Designing a minibinder against a Rhodobacterales ferredoxin

This site on ferredoxin poses a problem of mixed chemistry. Aromatic and aliphatic side chains lie among charged groups and exposed backbone, so a binder must cover the greasy patches without stranding their polar neighbours. The starting design, a 91-residue minibinder, approaches mainly with three strands.

Target sequence: MFIIITDKPGEYSSELDANVQPVESWKYIFYGKQQATFTIGEVTSEDARIKIIDAQDASCVNSVPSKFFGDFSDIEAARAEINELIHFSDIDARLEKV

Starting binder: GLVEKKVAKVMRAIESGVKNAKETGKPVIVPQVVKVKVEDQDEFIGLLMKEIAKLEKENGVEIELHADVLDPSPDGTTYILTFRVRKAASQ

Predicted starting complex, target first:
Amino acid sequence: MFIIITDKPGEYSSELDANVQPVESWKYIFYGKQQATFTIGEVTSEDARIKIIDAQDASCVNSVPSKFFGDFSDIEAARAEINELIHFSDIDARLEKV
Amino acid sequence: GLVEKKVAKVMRAIESGVKNAKETGKPVIVPQVVKVKVEDQDEFIGLLMKEIAKLEKENGVEIELHADVLDPSPDGTTYILTFRVRKAASQ
């Protein structure tokens, strides 16, 4: 089972626990500026959690069950969701592999 | 409908955050990524804000929203909605 973690520079970041294996990560660059980072993770236990950390206040955190970030049966389904959220049009927008 | 399903998904995450804020007494951050069609934006925001206000009242919390445009497109706009939940001060 796969999930999608989104990090937003200046707002929040994420820490994966040992029960989520990062498979691939992509910087979303829009008009030369990184707008987000998408990470596809493989969930190896139903007890997997993601720690969300406020970039503006490191004491403001949230430990969230992994299921809140998706329930994708395969990596292609997770990739398709990212493509649905991002419009790879003729605008200056791109994904850059991390 | 589809708008109500999107609001319900967002509200499940906020409700989990409210529970955590009440249990720990510390502020909690809840990010949500959502794509909203142009014709649905007013309905989505209206219903979401109504549900948030109810949750604030029922649980004695304050919920601040910050919205970022992640990707605009002809069929909708993708937002990152960042909610910050804290226990309300006593009156």

All structures and binding effects here are computed by a model, and none is measured. Each mutant is made from, and compared with, the reference, meaning the best design so far. Changes are always to the binder.

1. P31L+D68N+R84Y. Pro31 rests on target Tyr12 and Ile52, Asp68 lies against target Lys8, and Arg84 forms salt bridges with target Glu11 and Asp54. Predicted binding is greatly impaired. The model cannot place this mutant reliably, so the cause remains open.

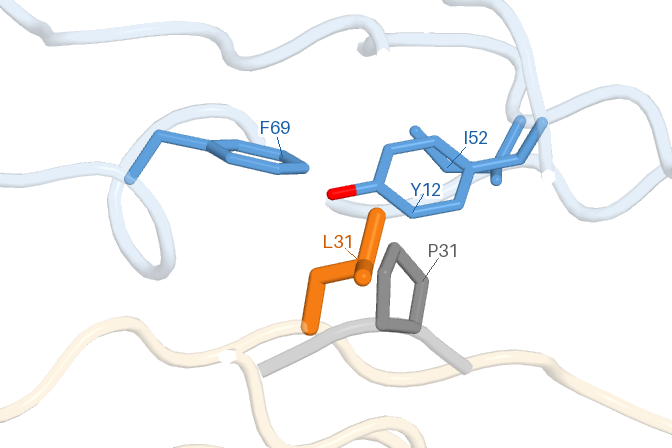
P31L beside target Tyr12, Ile52 and Phe69, with the old side chain gray, the new one orange and target residues blue. Throughout, dashed lines are the polar contacts of just the one model drawn; the description keeps to bonds found in a majority of the models.

2. D71R+P74G. Asp71 contacts target Ile86 and His87 and hydrogen-bonds to the His87 backbone, while Pro74 has no lasting partner. Predicted binding decreases. Arg71 only grazes target Ile91, so the long cation may fit poorly here, though glycine could also loosen the loop.

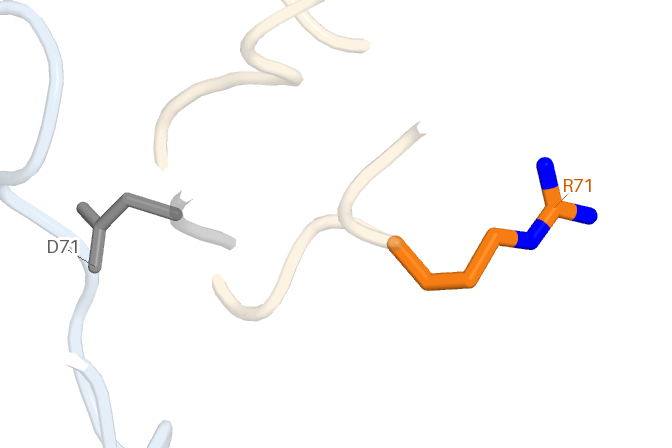
D71R, with the old binder laid onto the new pose and no target residue near enough to draw.

3. N20D+H66F+L70F. Asn20 and His66 hydrogen-bond to target Asn62 and Glu11 respectively, and Leu70 nestles among target Tyr28, Gln35 and Phe38. The combination is very harmful to predicted binding. No dependable pose emerges, so the blame cannot be divided.

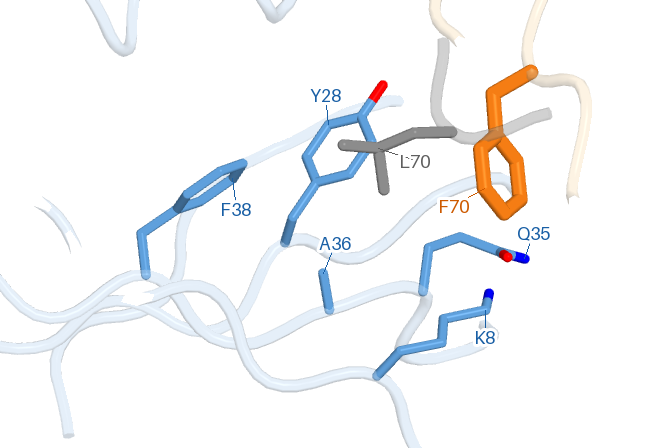
L70F, laid onto the earlier pose, near target Tyr28, Gln35 and Phe38.

4. D68E+L70Y+D71E. Asp68 sits by target Lys8 and Glu11, Leu70 reaches target Phe38, and Asp71 meets target Ile86 and His87. Modelling suggests much poorer binding. Glu68 gains a salt bridge to Lys8, but Tyr70 trades Phe38 for target Phe30, and Glu71 leaves both partners. The longer side chains probably shift this strand.

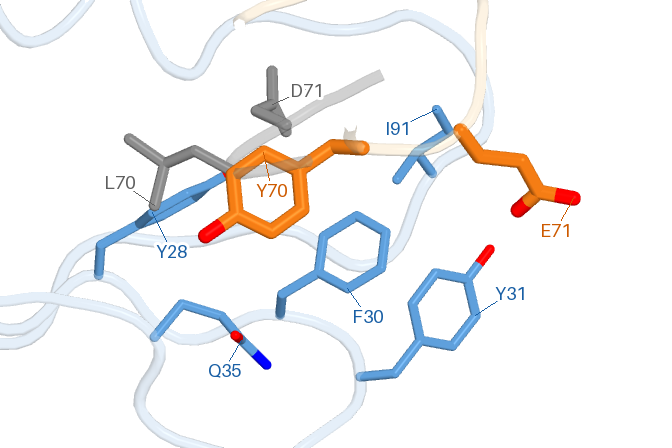
L70Y and D71E near target Tyr28, Phe30 and Gln35, with the old binder laid onto the new pose.

5. P27T+L70K. Pro27 leans on target Cys60, and Leu70 on target Tyr28, Gln35 and Phe38. Against the reference, the mutant ranks far lower for predicted binding. Thr27 hardly reaches Cys60, while Lys70 hydrogen-bonds to Gln35 but leaves Tyr28 and Phe38. New polar contacts apparently fail to repay the lost hydrophobic ones.

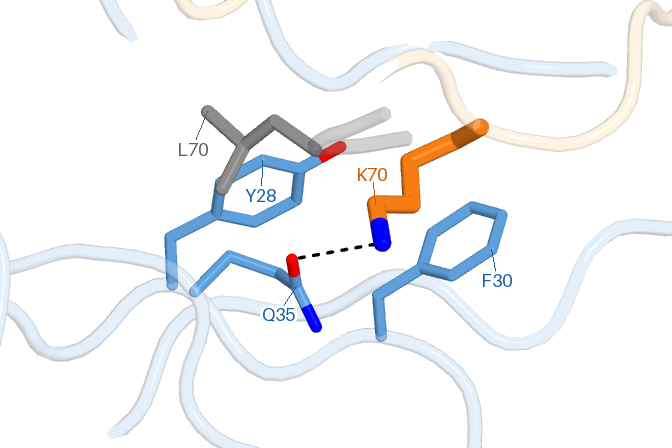
L70K near target Tyr28, Phe30 and Gln35, with the old binder laid onto the new pose.

6. I29F+P31L+D71N. Ile29 and Pro31 share the patch around target Tyr12 and Ile52, and Asp71 bonds to the target His87 backbone. The changes severely weaken predicted binding. The pose is too uncertain to read, although two enlarged side chains could crowd one patch.

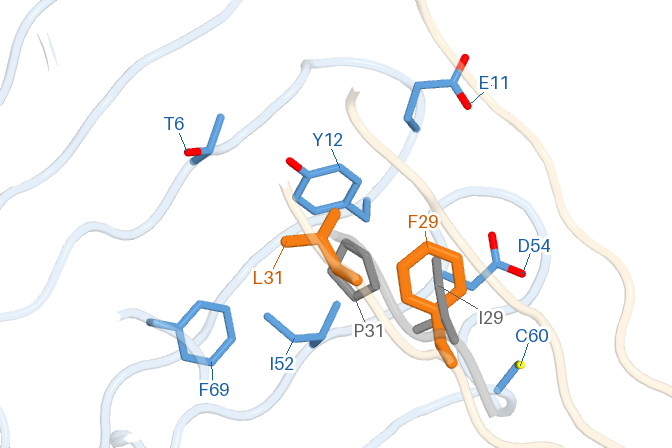
I29F and P31L near target Tyr12, Ile52 and Asp54.

7. N20D+I29M. Asn20 hydrogen-bonds to target Asn62, and Ile29 spans target Tyr12, Ile52, Asp54, Cys60 and Val61. Predicted binding falls. Asp20 loses the hydrogen bond, and Met29 gives up Cys60 and Val61 while keeping its backbone bond to Asn62. Either loss could matter.

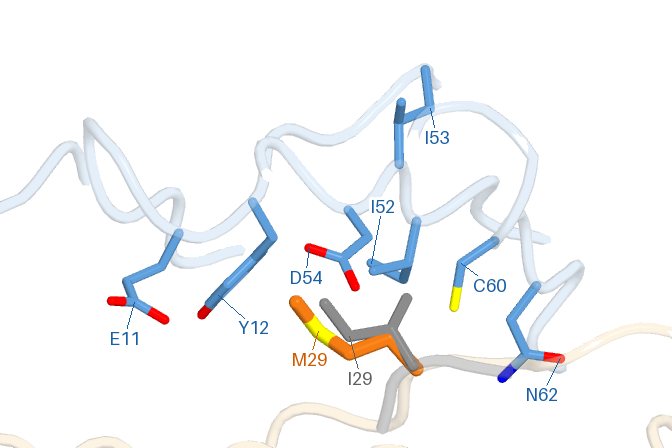
I29M among target Tyr12, Ile52, Asp54 and Cys60.

8. N20Q+H66R+L70V. Asn20 bonds to target Asn62 and His66 to target Glu11, while Leu70 extends to target Phe38. The cost to predicted binding is large. Gln20 adds contacts with target Ser63, but Arg66 only brushes Glu11 despite its opposite charge, and Val70 misses Phe38. Fit at 66 and 70 is the likelier problem.

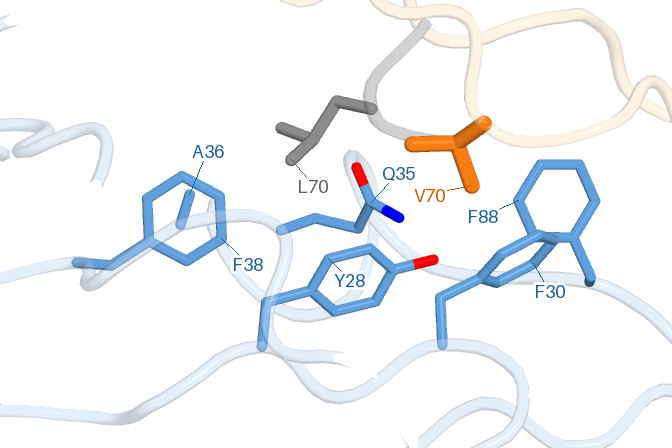
L70V near target Tyr28, Phe30 and Phe38.

9. V33G+D71F. Val33 touches target Thr6 and Leu85, and Asp71 lies along target Ile86 and His87. The calculation points to far poorer binding. There is no trustworthy pose to explain it, though glycine removes a hydrophobic side chain and generally destabilizes strands.

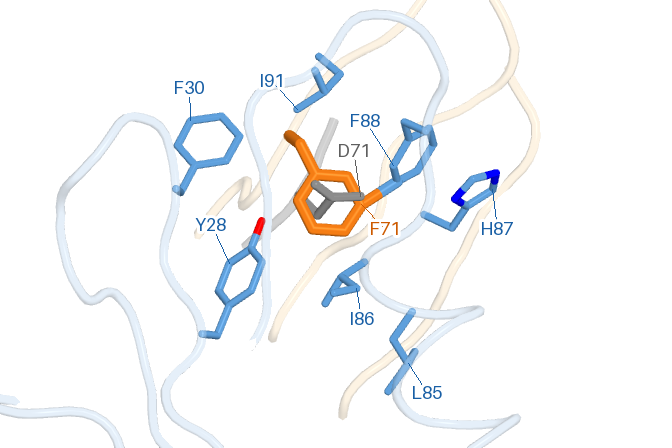
D71F near target Ile86, His87 and Phe88.

10. V30A+H66Y. Val30 only skims target Asn62, whereas His66 hydrogen-bonds to target Glu11. The mutant is predicted to bind far less well than the reference. Tyr66 still touches Glu11 but makes no hydrogen bond. That loss may be responsible, or Ala30 may weaken the binder's fold.

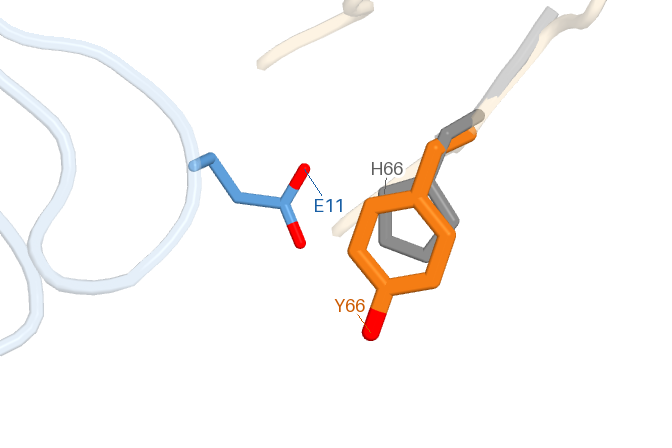
H66Y beside target Glu11.

11. P31V+D71A+P74K. Pro31 contacts target Tyr12 and Ile52, Asp71 contacts target Ile86 and His87, and Pro74 has no regular partner. Predicted binding hardly moves, and the reference stays. Val31 retains Tyr12 and Ala71 retains Ile86. Compact replacements seem tolerable, and the Asp71 hydrogen bond appears dispensable in this combination.

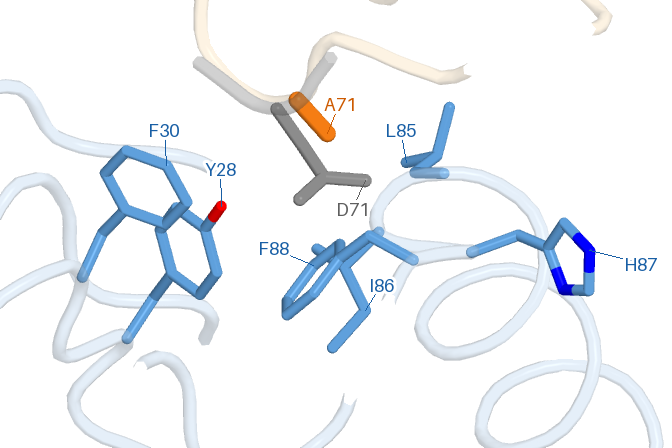
D71A near target Ile86 and His87.

12. G17S+D68S+P72E. Gly17 scarcely reaches target Asn62, Asp68 touches target Lys8 close to the like-charged Glu11, and Pro72 rests on target Phe30. Predicted binding increases, making this the new reference. Ser17 hydrogen-bonds to Asn62, Ser68 removes the acid near Glu11, and Glu72 has no stable contact. Binder Gln32 also gains a bond to the target Phe68 backbone. Added hydrogen bonds and reduced repulsion could both contribute.

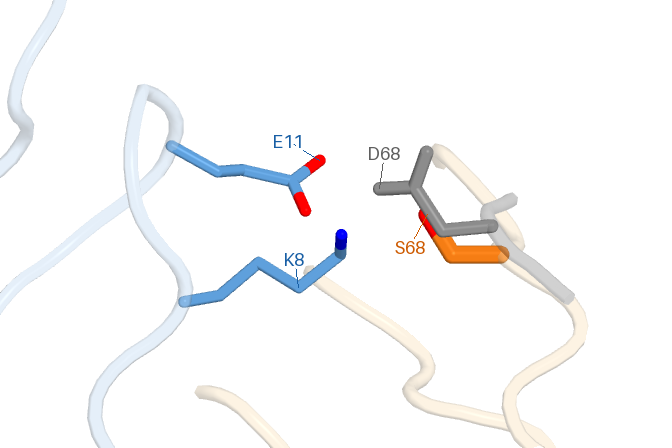
D68S beside target Lys8 and Glu11.

13. T78S+R84K. Thr78 touches target Leu85 and bonds to its backbone, while Arg84 pairs with target Asp54 and bonds to the target Glu11 backbone. The pair benefits predicted binding, and the reference now carries both. Ser78 keeps its contacts, and Lys84 keeps only the salt bridge. Binder Arg12, Ile29 and Pro31 gain contacts with target Phe68, Tyr12 and Phe69 respectively, so the smaller side chains may let the binder settle closer.

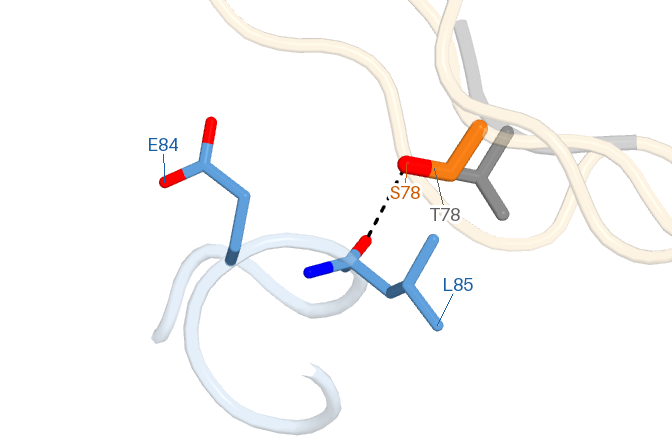
T78S beside target Glu84 and Leu85.

14. K26R+I29R+K84R. Lys26 hydrogen-bonds to target Ser59, Ile29 covers target Tyr12 and Ile52, and Lys84 pairs with target Asp54. Modelling indicates much weaker binding. Both Arg29 and Arg84 form salt bridges to Asp54, but Arg29 abandons Ile52. Putting charge on a hydrophobic patch, near another cation, is the probable cost.

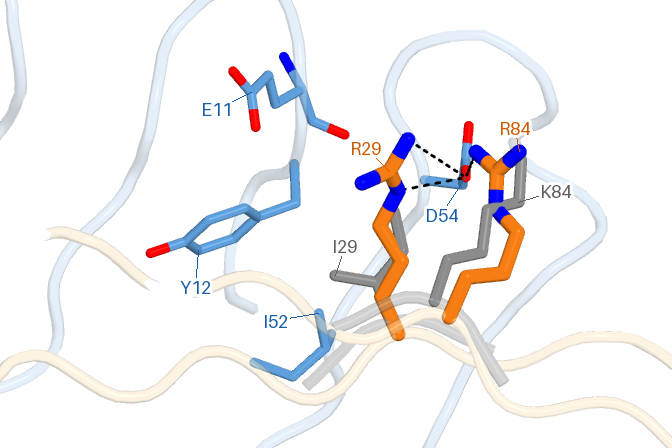
I29R and K84R near target Glu11, Tyr12, Ile52 and Asp54.

15. A13R+K26R+I80V. Ala13 touches target Phe68, Lys26 bonds to target Ser59, and Ile80 lies on target Lys8 and Tyr12. The mutant ranks far below the reference in predicted binding. Arg13 bonds to the Phe68 backbone, but binder Arg12 and Ser16 lose that residue, and Arg26 loses Ser59. Val80 keeps both partners. The bulk at 13 may displace the helix.

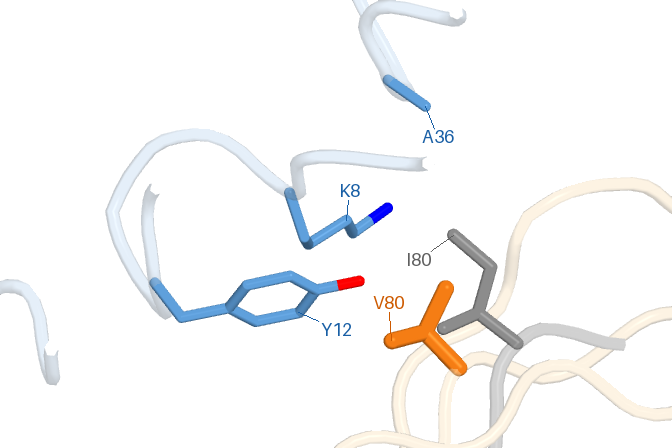
I80V near target Lys8, Tyr12 and Ala36.

16. A13R+V28A+I29L. Ala13 meets target Phe68, Val28 meets target Asn62, and Ile29 covers target Tyr12, Ile52 and Asp54. These changes impair predicted binding. Ala28 and Leu29 keep their partners, but binder Arg12 and Gln32 lose target Phe68, and Pro31 loses target Phe69. Arg13 is again a suspect, though it is never tested alone.

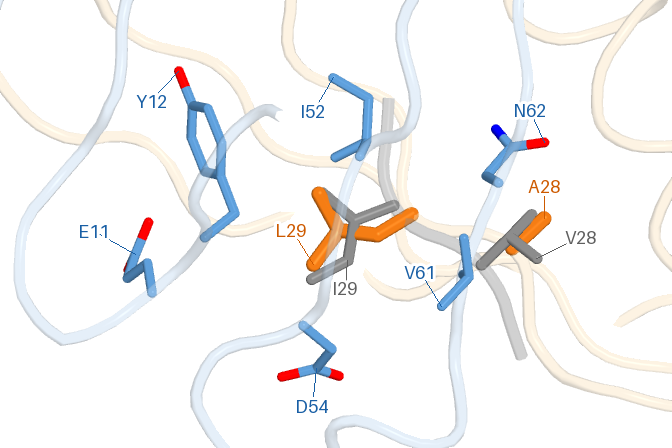
I29L and V28A near target Tyr12, Ile52, Asp54 and Asn62.

17. V34L+S68H+K84Q. Val34 just brushes target Leu85, Ser68 now hydrogen-bonds to target Lys8, and Lys84 pairs with target Asp54. Predicted binding is essentially unchanged, so the reference stands. His68 lies against target Lys8 and Glu11, Gln84 loses the salt bridge, and binder His66 loses its bond to Glu11. These polar links seem expendable here, perhaps offset by the new packing.

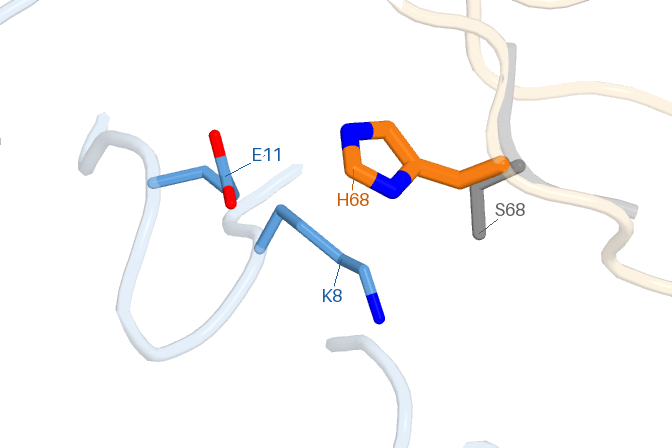
S68H beside target Lys8 and Glu11.

18. K26R+I29V. Lys26 bonds to both the side chain and backbone of target Ser59, and Ile29 covers target Tyr12, Ile52 and Asp54. The effect on predicted binding is negligible, and neither change is kept. Arg26 retains one bond, and Val29 retains all of isoleucine's partners, probably because it is also hydrophobic and β-branched. K26R alone therefore seems unlikely to explain mutants 14 and 15.

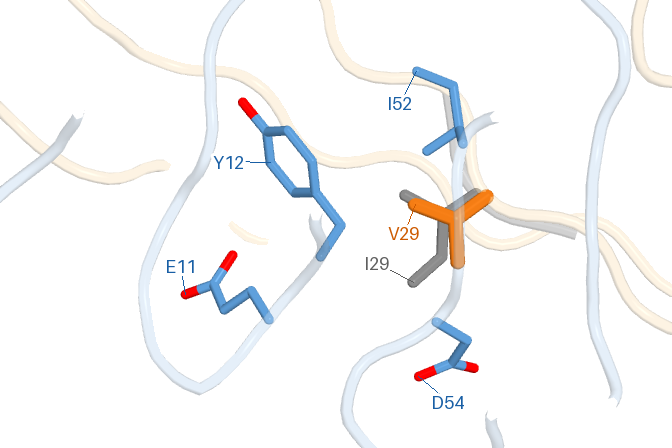
I29V near target Tyr12, Ile52 and Asp54.

The best design overall is mutant 13, which carries G17S+D68S+P72E+T78S+R84K. It has a confidently modelled interface and is predicted to bind far better than the start.

Final binder: GLVEKKVAKVMRAIESSVKNAKETGKPVIVPQVVKVKVEDQDEFIGLLMKEIAKLEKENGVEIELHASVLDESPDGTSYILTFKVRKAASQ

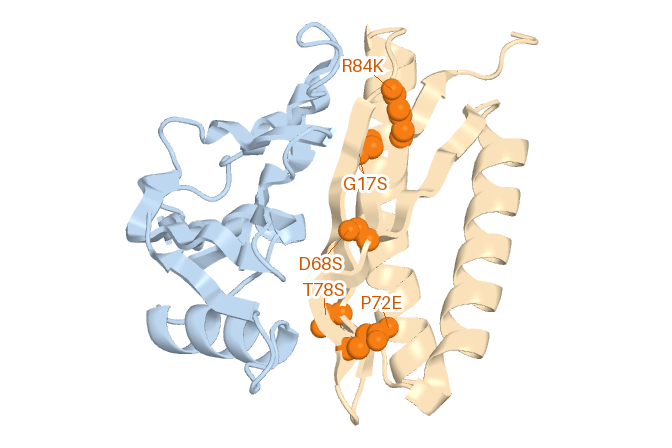
The final complex, with the target pale blue, the binder pale orange and side chains that differ from the start as orange spheres.

Every mutant combines several changes, so preferences at single positions are inferences. The predictions favor compact hydrophobic side chains over target Tyr12 and Ile52: isoleucine or valine at binder position 29, whose backbone bonds to target Asn62, and proline or valine at 31. They favor leucine at 70, against target Tyr28 and Phe38. Every mutant that replaces it fares far worse, and all three with readable poses lose Phe38. Binder Val33 and Ile80 extend the hydrophobic contact to target Leu85 and Tyr12.

Around these positions, the predictions favor modestly sized polar groups. Binder Ser17 and Asn20 bond to target Asn62, Ser78 to the target Leu85 backbone, and His66 to target Glu11. Position 68 suits a neutral serine or histidine between target Lys8 and Glu11. Position 84 suits lysine facing target Asp54, though glutamine is tolerated. Small side chains do best at binder position 13, against target Phe68, and at 71, where aspartate or alanine meets target Ile86.

The predictions argue against charge or an aromatic ring at 29, leucine at 31, and bulky residues at 13, 66 and 71. Above all, they discourage trading hydrophobic fit for an extra salt bridge or hydrogen bond.